Interface mutations in a minibinder against a helix-turn-helix protein

The target is a helix-turn-helix domain-containing protein from the Terrabacteria group.

Target sequence: MATFTQHTVPECPYVTTQSVLSGKWSILLLHHIEEGPIRFNEMHRRLTGISQATLTKQLRQLEEDGLIVRKVYAQVPPKVEYELSEIGQEFKMVLQQIEVFGDKYINFVKSKKSE

Starting binder, 79 residues: GKSREELEELAWRAVEEAAEEAKGIHPDRIDEDAFQDFVHLAFVMALDEIEEEEDELMGELAAEKVEEYLRELRRELHR

Predicted complex (target, then binder):
Amino acid sequence: MATFTQHTVPECPYVTTQSVLSGKWSILLLHHIEEGPIRFNEMHRRLTGISQATLTKQLRQLEEDGLIVRKVYAQVPPKVEYELSEIGQEFKMVLQQIEVFGDKYINFVKSKKSE
Amino acid sequence: GKSREELEELAWRAVEEAAEEAKGIHPDRIDEDAFQDFVHLAFVMALDEIEEEEDELMGELAAEKVEEYLRELRRELHR
Repeated sequence: MATFTQHTVPECPYVTTQSVLSGKWSILLLHHIEEGPIRFNEMHRRLTGISQATLTKQLRQLEEDGLIVRKVYAQVPPKVEYELSEIGQEFKMVLQQIEVFGDKYINFVKSKKSE
Repeated sequence: GKSREELEELAWRAVEEAAEEAKGIHPDRIDEDAFQDFVHLAFVMALDEIEEEEDELMGELAAEKVEEYLRELRRELHR
């Protein structure tokens, strides 16, 4: 494997962005949270195949990276919602372009199957 | 000693066991979303404890905190 050079790690926006999106579920979580605020169990229902333990760890990582905010309502039992942080709001434009590309790629794959 | 991953697994098992016991007592008094929010928060607290104190006993301390939280919930449901 190639070694990292110092020029590409600390100031490279592509490396930085790749790092914050490194979790298996990161993009899907950010997508659902941008629609938010959203409750934990609603996210779990939407994300088929993720365990509760994994979802918790993934959300905790996104919060530690500063992309989302956990809202805990003081009641019994407590209510928990997630929403994008201020810097997380800047990710909405990236999600829009991901959707545009995703739609194009889906159509590309469908056209290949028709041939 | 235990690795971080082993402590997290211990904490998750403790949270899961305590949550099932609480749900079994009054399954019809807790809506599912509220219950899952509670389980989620309990595990977040356990993970925070493990991160702050990288000690093999942290999984058990986290479980004790979860148990206390569940007992408080049971008391509120029995009111």

All structures and outcomes described here come from computed predictions rather than measurements.

The Q36L/F38Y/E51T mutant looks, in prediction, like a worse binder than its parent, the starting design. In the parent, binder Gln36 hydrogen bonds to target Gln52, binder Phe38 grazes target Pro78, and binder Glu51 forms a salt bridge with target Arg60. The mutant cannot be placed reliably on the target. Removing two polar interactions may contribute, but the three mutations cannot be judged separately.

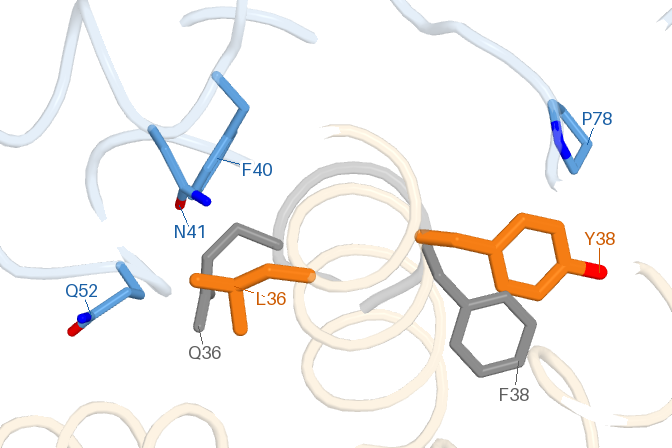
Q36L and F38Y near target Phe40, Asn41, Gln52 and Pro78, with old side chains gray, new ones orange and target residues blue. Dashes in these pictures mark polar contacts in a single prediction; the text follows the consensus of the predictions, so the two can differ.

L73M, in helix 3 of the binder, has a neutral influence on predicted binding. Binder Leu73 rests against target Pro77, whereas methionine finds no lasting partner. A few contacts with target Lys57 and Arg60 also lapse. The leucine contact appears dispensable, and the parent is retained.

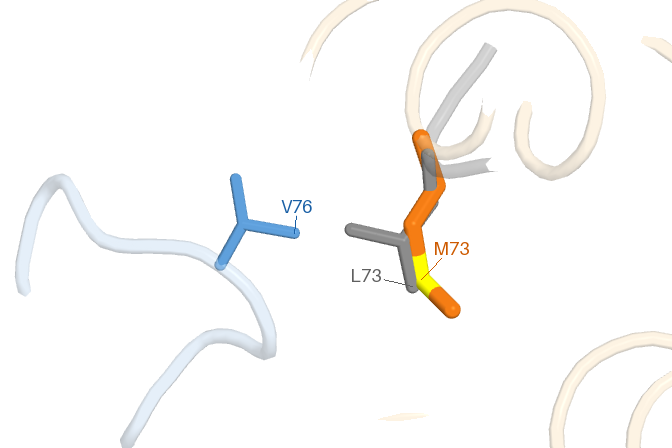
L73M near target Val76, with the old binder laid onto the new pose.

For A22F, the model expects binding to rise sharply. Ala22, in binder helix 1, makes no consistent contact, but phenylalanine reaches target Val72, Pro78 and Val80. Covering this nonpolar patch with a large ring probably accounts for the gain. The pose also shifts: binder Glu21, Lys23 and Arg29 meet target Val72, Ala74 and Val76, respectively, while binder Glu8 and Trp12 leave target Lys57 and Ala53. This mutant becomes the parent.

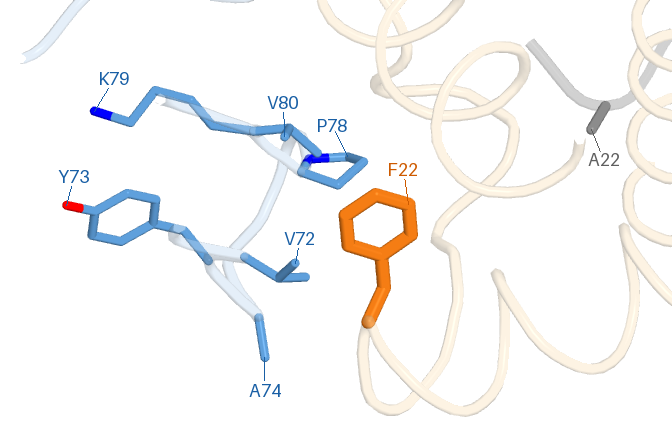
A22F near target Val72, Pro78 and Val80, with the old binder laid onto the new pose.

Predicted binding by the D55L mutant trails far behind that of the parent. Asp55, in binder helix 3, forms a salt bridge with target Lys57, while the uncharged leucine lies against target Ala53. Farther away, binder Phe22 loses target Val72 and Val80, and binder Phe38 moves onto target Val72 and Pro78. The penalty may reflect this rearrangement as well as the missing charge. The parent is unchanged.

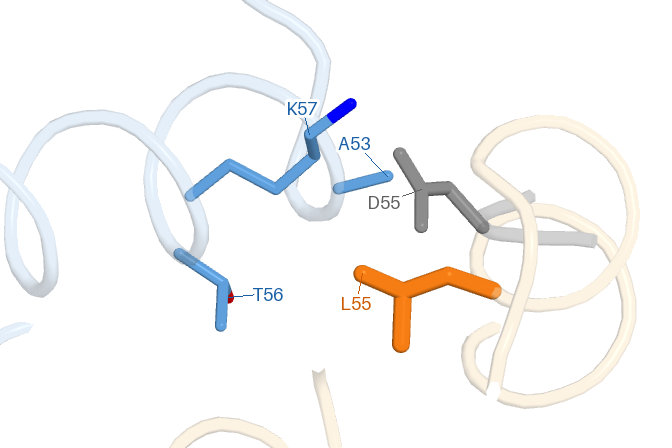
D55L beside target Ala53, Thr56 and Lys57.

In the E21D/R29N/L41V mutant, the modelled association with the target is weaker than in the parent. Each mutation shortens a contacting side chain: binder Glu21 lies on target Val72, binder Arg29 on target Val76, and binder Leu41 on target Arg70 and Val72. All three replacements only skim the surface. Lost reach is a plausible cause, although no single position is isolated, and the mutations are dropped.

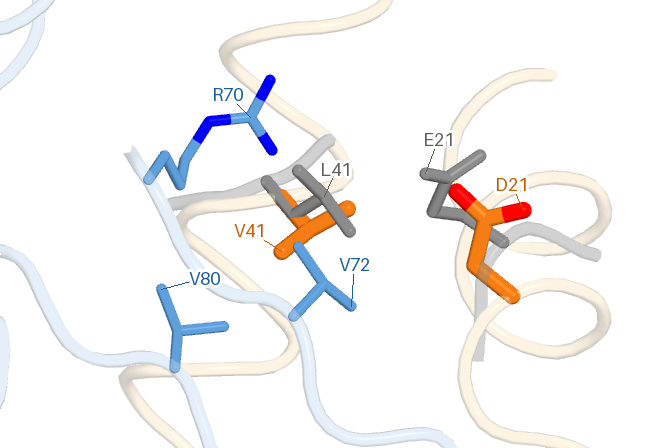
L41V and E21D beside target Arg70, Val72 and Val80.

F22Y seems to hurt predicted binding severely. Binder Phe22 covers target Val72, Pro78 and Val80, but tyrosine keeps only the proline contact. The two side chains differ by one hydroxyl, which is costly to bury without a hydrogen-bond partner and may also be too bulky here. Phenylalanine stays.

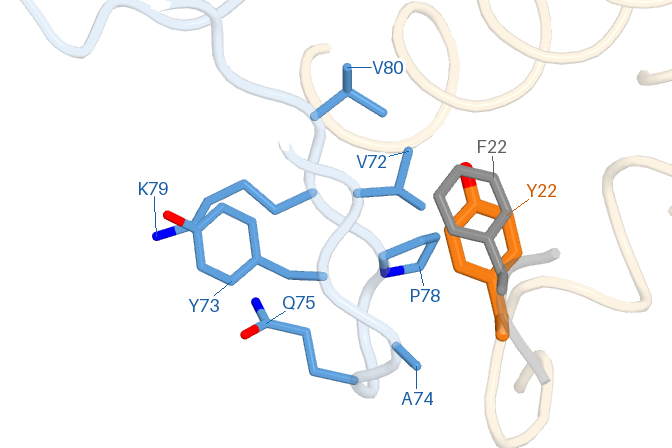
F22Y among target Val72, Ala74, Pro78 and Val80.

The F43L mutant looks like a better binder than the parent in the model. Both side chains, at this position in binder helix 2, sit against target Ala53 and Thr56. Around them, binder His40 gains contact with target Val80, binder Leu47 reaches target Thr56, and binder Glu52 forms a salt bridge with target Lys57, although binder Asp55 loses its packing against that lysine. The smaller leucine may let the helix settle more snugly. F43L is carried forward with A22F.

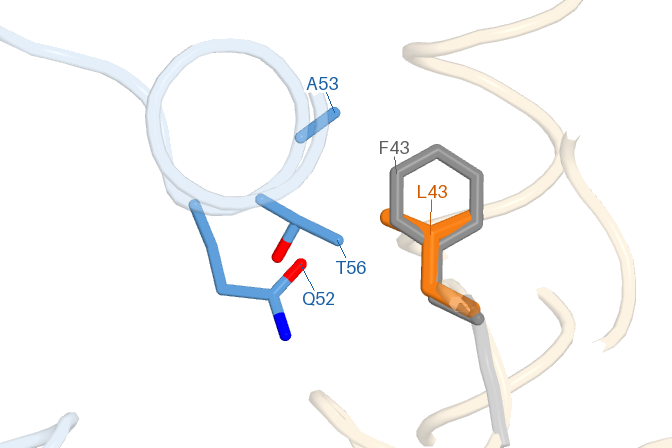
F43L beside target Gln52, Ala53 and Thr56.

D55L, made in this new parent, is predicted to disfavor binding strongly. Leucine now touches both target Ala53 and Lys57, replacing the aspartate's salt bridge to the lysine. Once again, binder Phe22 comes away from target Val72 and Val80 while binder Phe38 gains contacts. The repeat suggests that local packing does not compensate when the nonpolar patch is disturbed. The mutant is set aside.

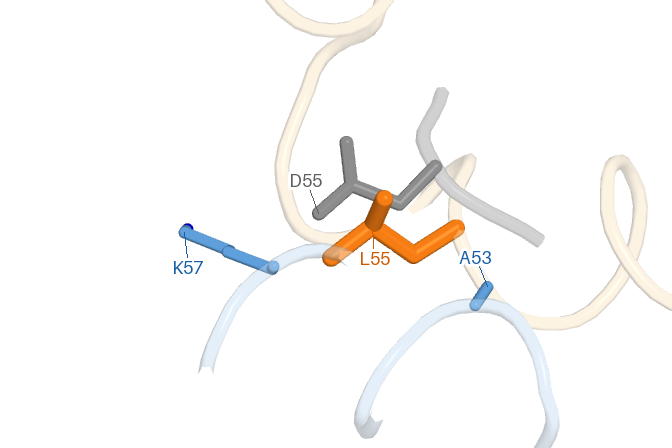
D55L beside target Ala53 and Lys57.

For F22A/V44T/A46V, the model expects binding to fall steeply. Alanine at binder position 22 gives up target Val72, Pro78 and Val80. The backbone of binder Val44 hydrogen bonds to target Arg60, whereas Thr44 makes only glancing contacts, and binder position 46 has no stable contact in either form. Loss of the ring is the likeliest cause, given the single mutants at position 22, though the other changes may contribute. The parent is kept.

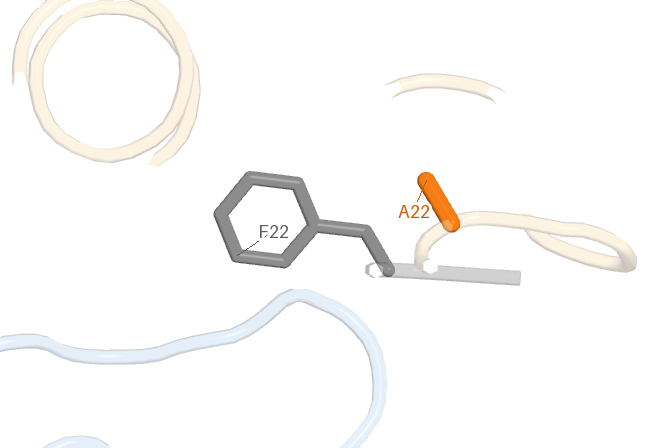
F22A with the old binder laid onto the new pose and no target residue close enough to be drawn.

Computed binding by the A34S mutant resembles that of the parent. Serine preserves the packing of binder Ala34 against target Pro77 and Pro78, and adds hydrogen bonds to target Arg39 and the Pro78 backbone. These bonds may merely repay the cost of taking the hydroxyl out of water. The parent keeps alanine.

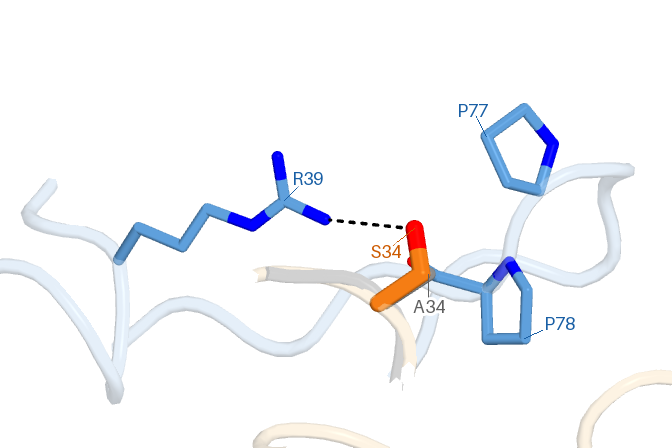
A34S beside target Arg39, Pro77 and Pro78.

In the E72R mutant, the interaction with the target is predicted to be about as strong as in the parent. Neither side chain at this site in binder helix 3 engages the target steadily, which probably explains why charge reversal is tolerated. Elsewhere, contacts appear with target Val76 and Gln52, and binder Glu52 loses its salt bridge to target Lys57. The mutation is not adopted.

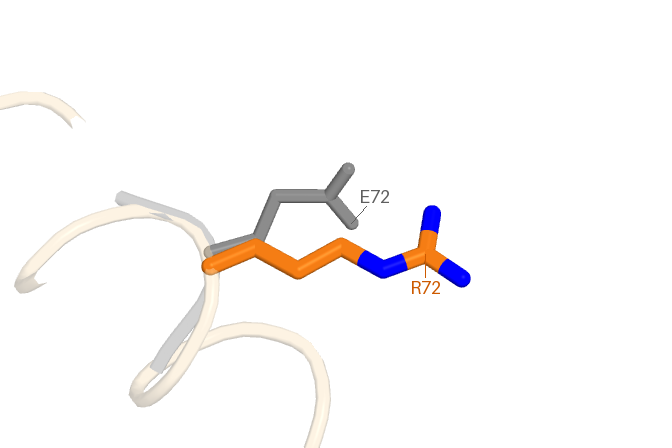
E72R, with no target residue near enough to be drawn.

D37L seems to hurt binding in the model. Asp37, in binder helix 2, forms a salt bridge with target Arg39 and a hydrogen bond with the backbone of target Val80. Leucine lies against target Pro78, Lys79 and Val80 but can make neither polar interaction, and binder Phe22 also loses part of its patch. The site appears to suit a carboxylate better than a hydrocarbon of similar shape, and Asp37 remains.

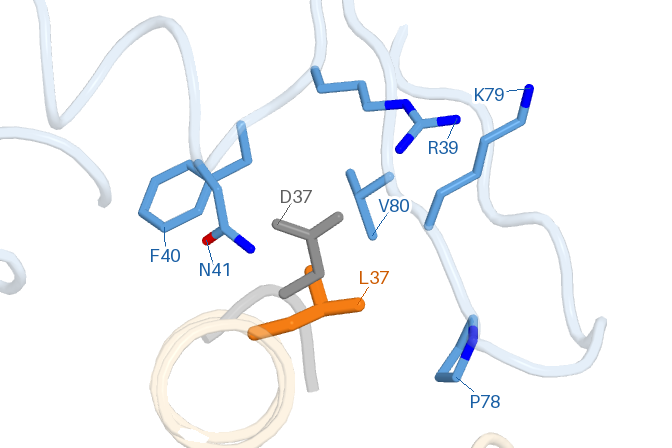
D37L among target Arg39, Pro78, Lys79 and Val80.

The K23V/E32M/H40V mutant looks, by computation, like a far worse binder than the parent. Binder Lys23 ordinarily touches target Ala74, and binder Glu32 only brushes target Asn41. Binder His40 nestles among target Phe40, Thr56, Val80 and Tyr82, hydrogen bonding to the threonine and tyrosine. Valine lacks both its reach and its polar ring, making H40V the leading suspect. However, the mutant yields no dependable pose and the mutations are not separated. None is kept.

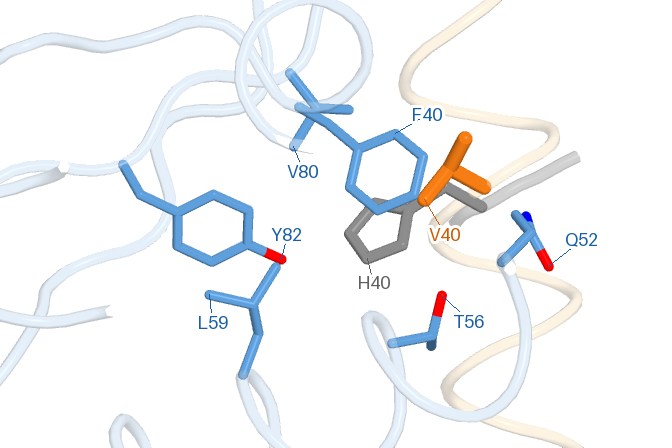
H40V near target Phe40, Thr56, Val80 and Tyr82, with the mutant laid onto the parent's pose.

A34S/Q36H/D55L, within the binding region, is predicted to favor binding to the target. Binder Ser34 keeps the alanine's contacts with target Pro77 and Pro78. Binder His36 touches target Asn41, as glutamine does, and adds packing and a hydrogen bond to target Gln52. Binder Leu55 exchanges a salt bridge for packing against target Ala53 and Lys57, while binder Glu52 still pairs with that lysine and now lies against it too.

Alone, A34S is neutral and D55L strongly unfavorable in prediction, but here binder Phe22 keeps its whole patch. His36 may steady a pose that accommodates the leucine, although Q36H is not examined alone and cannot be given the credit. All three mutations pass into the parent.

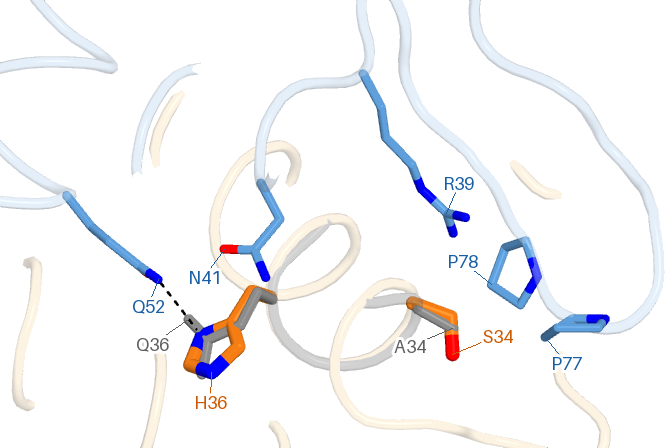
A34S and Q36H beside target Arg39, Asn41, Gln52, Pro77 and Pro78.

For L41V/L43K/D48V, the model expects a large fall in binding. Shortening binder Leu41 loosens its packing against target Arg70 and Val72. Binder Lys43 hydrogen bonds to target Thr56 but loses the leucine's contact with target Ala53, and binder Val48 cannot replace the aspartate's salt bridge to target Arg60. Poorer packing and a more positive charge facing a basic surface may both contribute. The parent is retained.

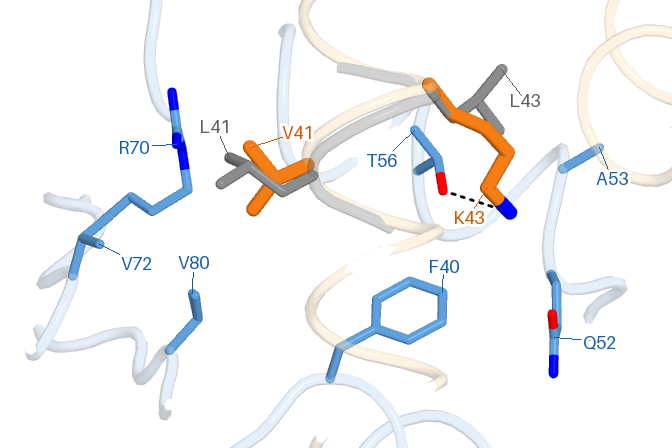
L43K and L41V near target Ala53, Thr56, Arg70, Val72 and Val80.

Binding by the D33N mutant is expected to trail that of the parent by a wide margin. Binder Asp33 lies against target Arg39, hydrogen bonds to target Asn41 and forms a salt bridge with target Arg45. Asparagine keeps only the hydrogen bond, and binder Lys23 also leaves target Ala74. Because aspartate and asparagine are nearly the same size, the result points to a need for negative charge. Asp33 stays.

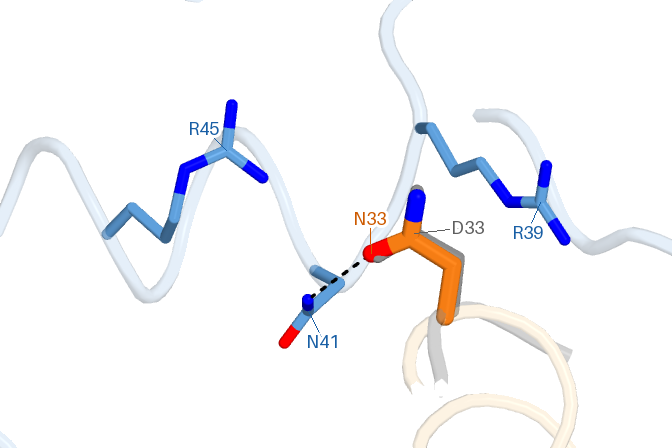
D33N beside target Arg39, Asn41 and Arg45.

The best design overall is A22F/A34S/Q36H/F43L/D55L, which has a confidently modelled interface and is predicted to bind far better than the starting design.

Final sequence: GKSREELEELAWRAVEEAAEEFKGIHPDRIDEDSFHDFVHLALVMALDEIEEEELELMGELAAEKVEEYLRELRRELHR

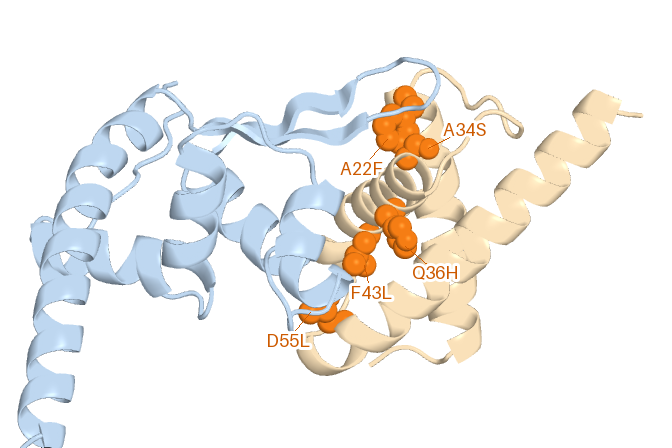
The whole final complex, with the target pale blue, the binder pale orange and side chains that differ from the start as orange spheres.

The predictions favor a binder that covers the target's Val72, Pro78 and Val80 patch with phenylalanine at position 22 and presents acidic groups to the target's basic residues. Single mutants support binder Asp33 opposite target Arg45 and binder Asp37 opposite target Arg39. Binder Asp48 and Glu52 pair with target Arg60 and Lys57, although their contributions are not isolated.

Binder helix 2 carries most of the interface. There the predictions prefer leucine to phenylalanine at position 43 and accept either alanine or serine at 34. Evidence from combined mutations also favors hydrogen-bonding histidines at 36 and 40 and the reach of leucine at 41. In helix 3, leucine at 55 is favored only in the company of Ser34 and His36. The changes to avoid, on these predictions, are neutralizing binder Asp33 or Asp37, removing or hydroxylating the ring of binder Phe22, shortening several contacting side chains together, and introducing D55L alone.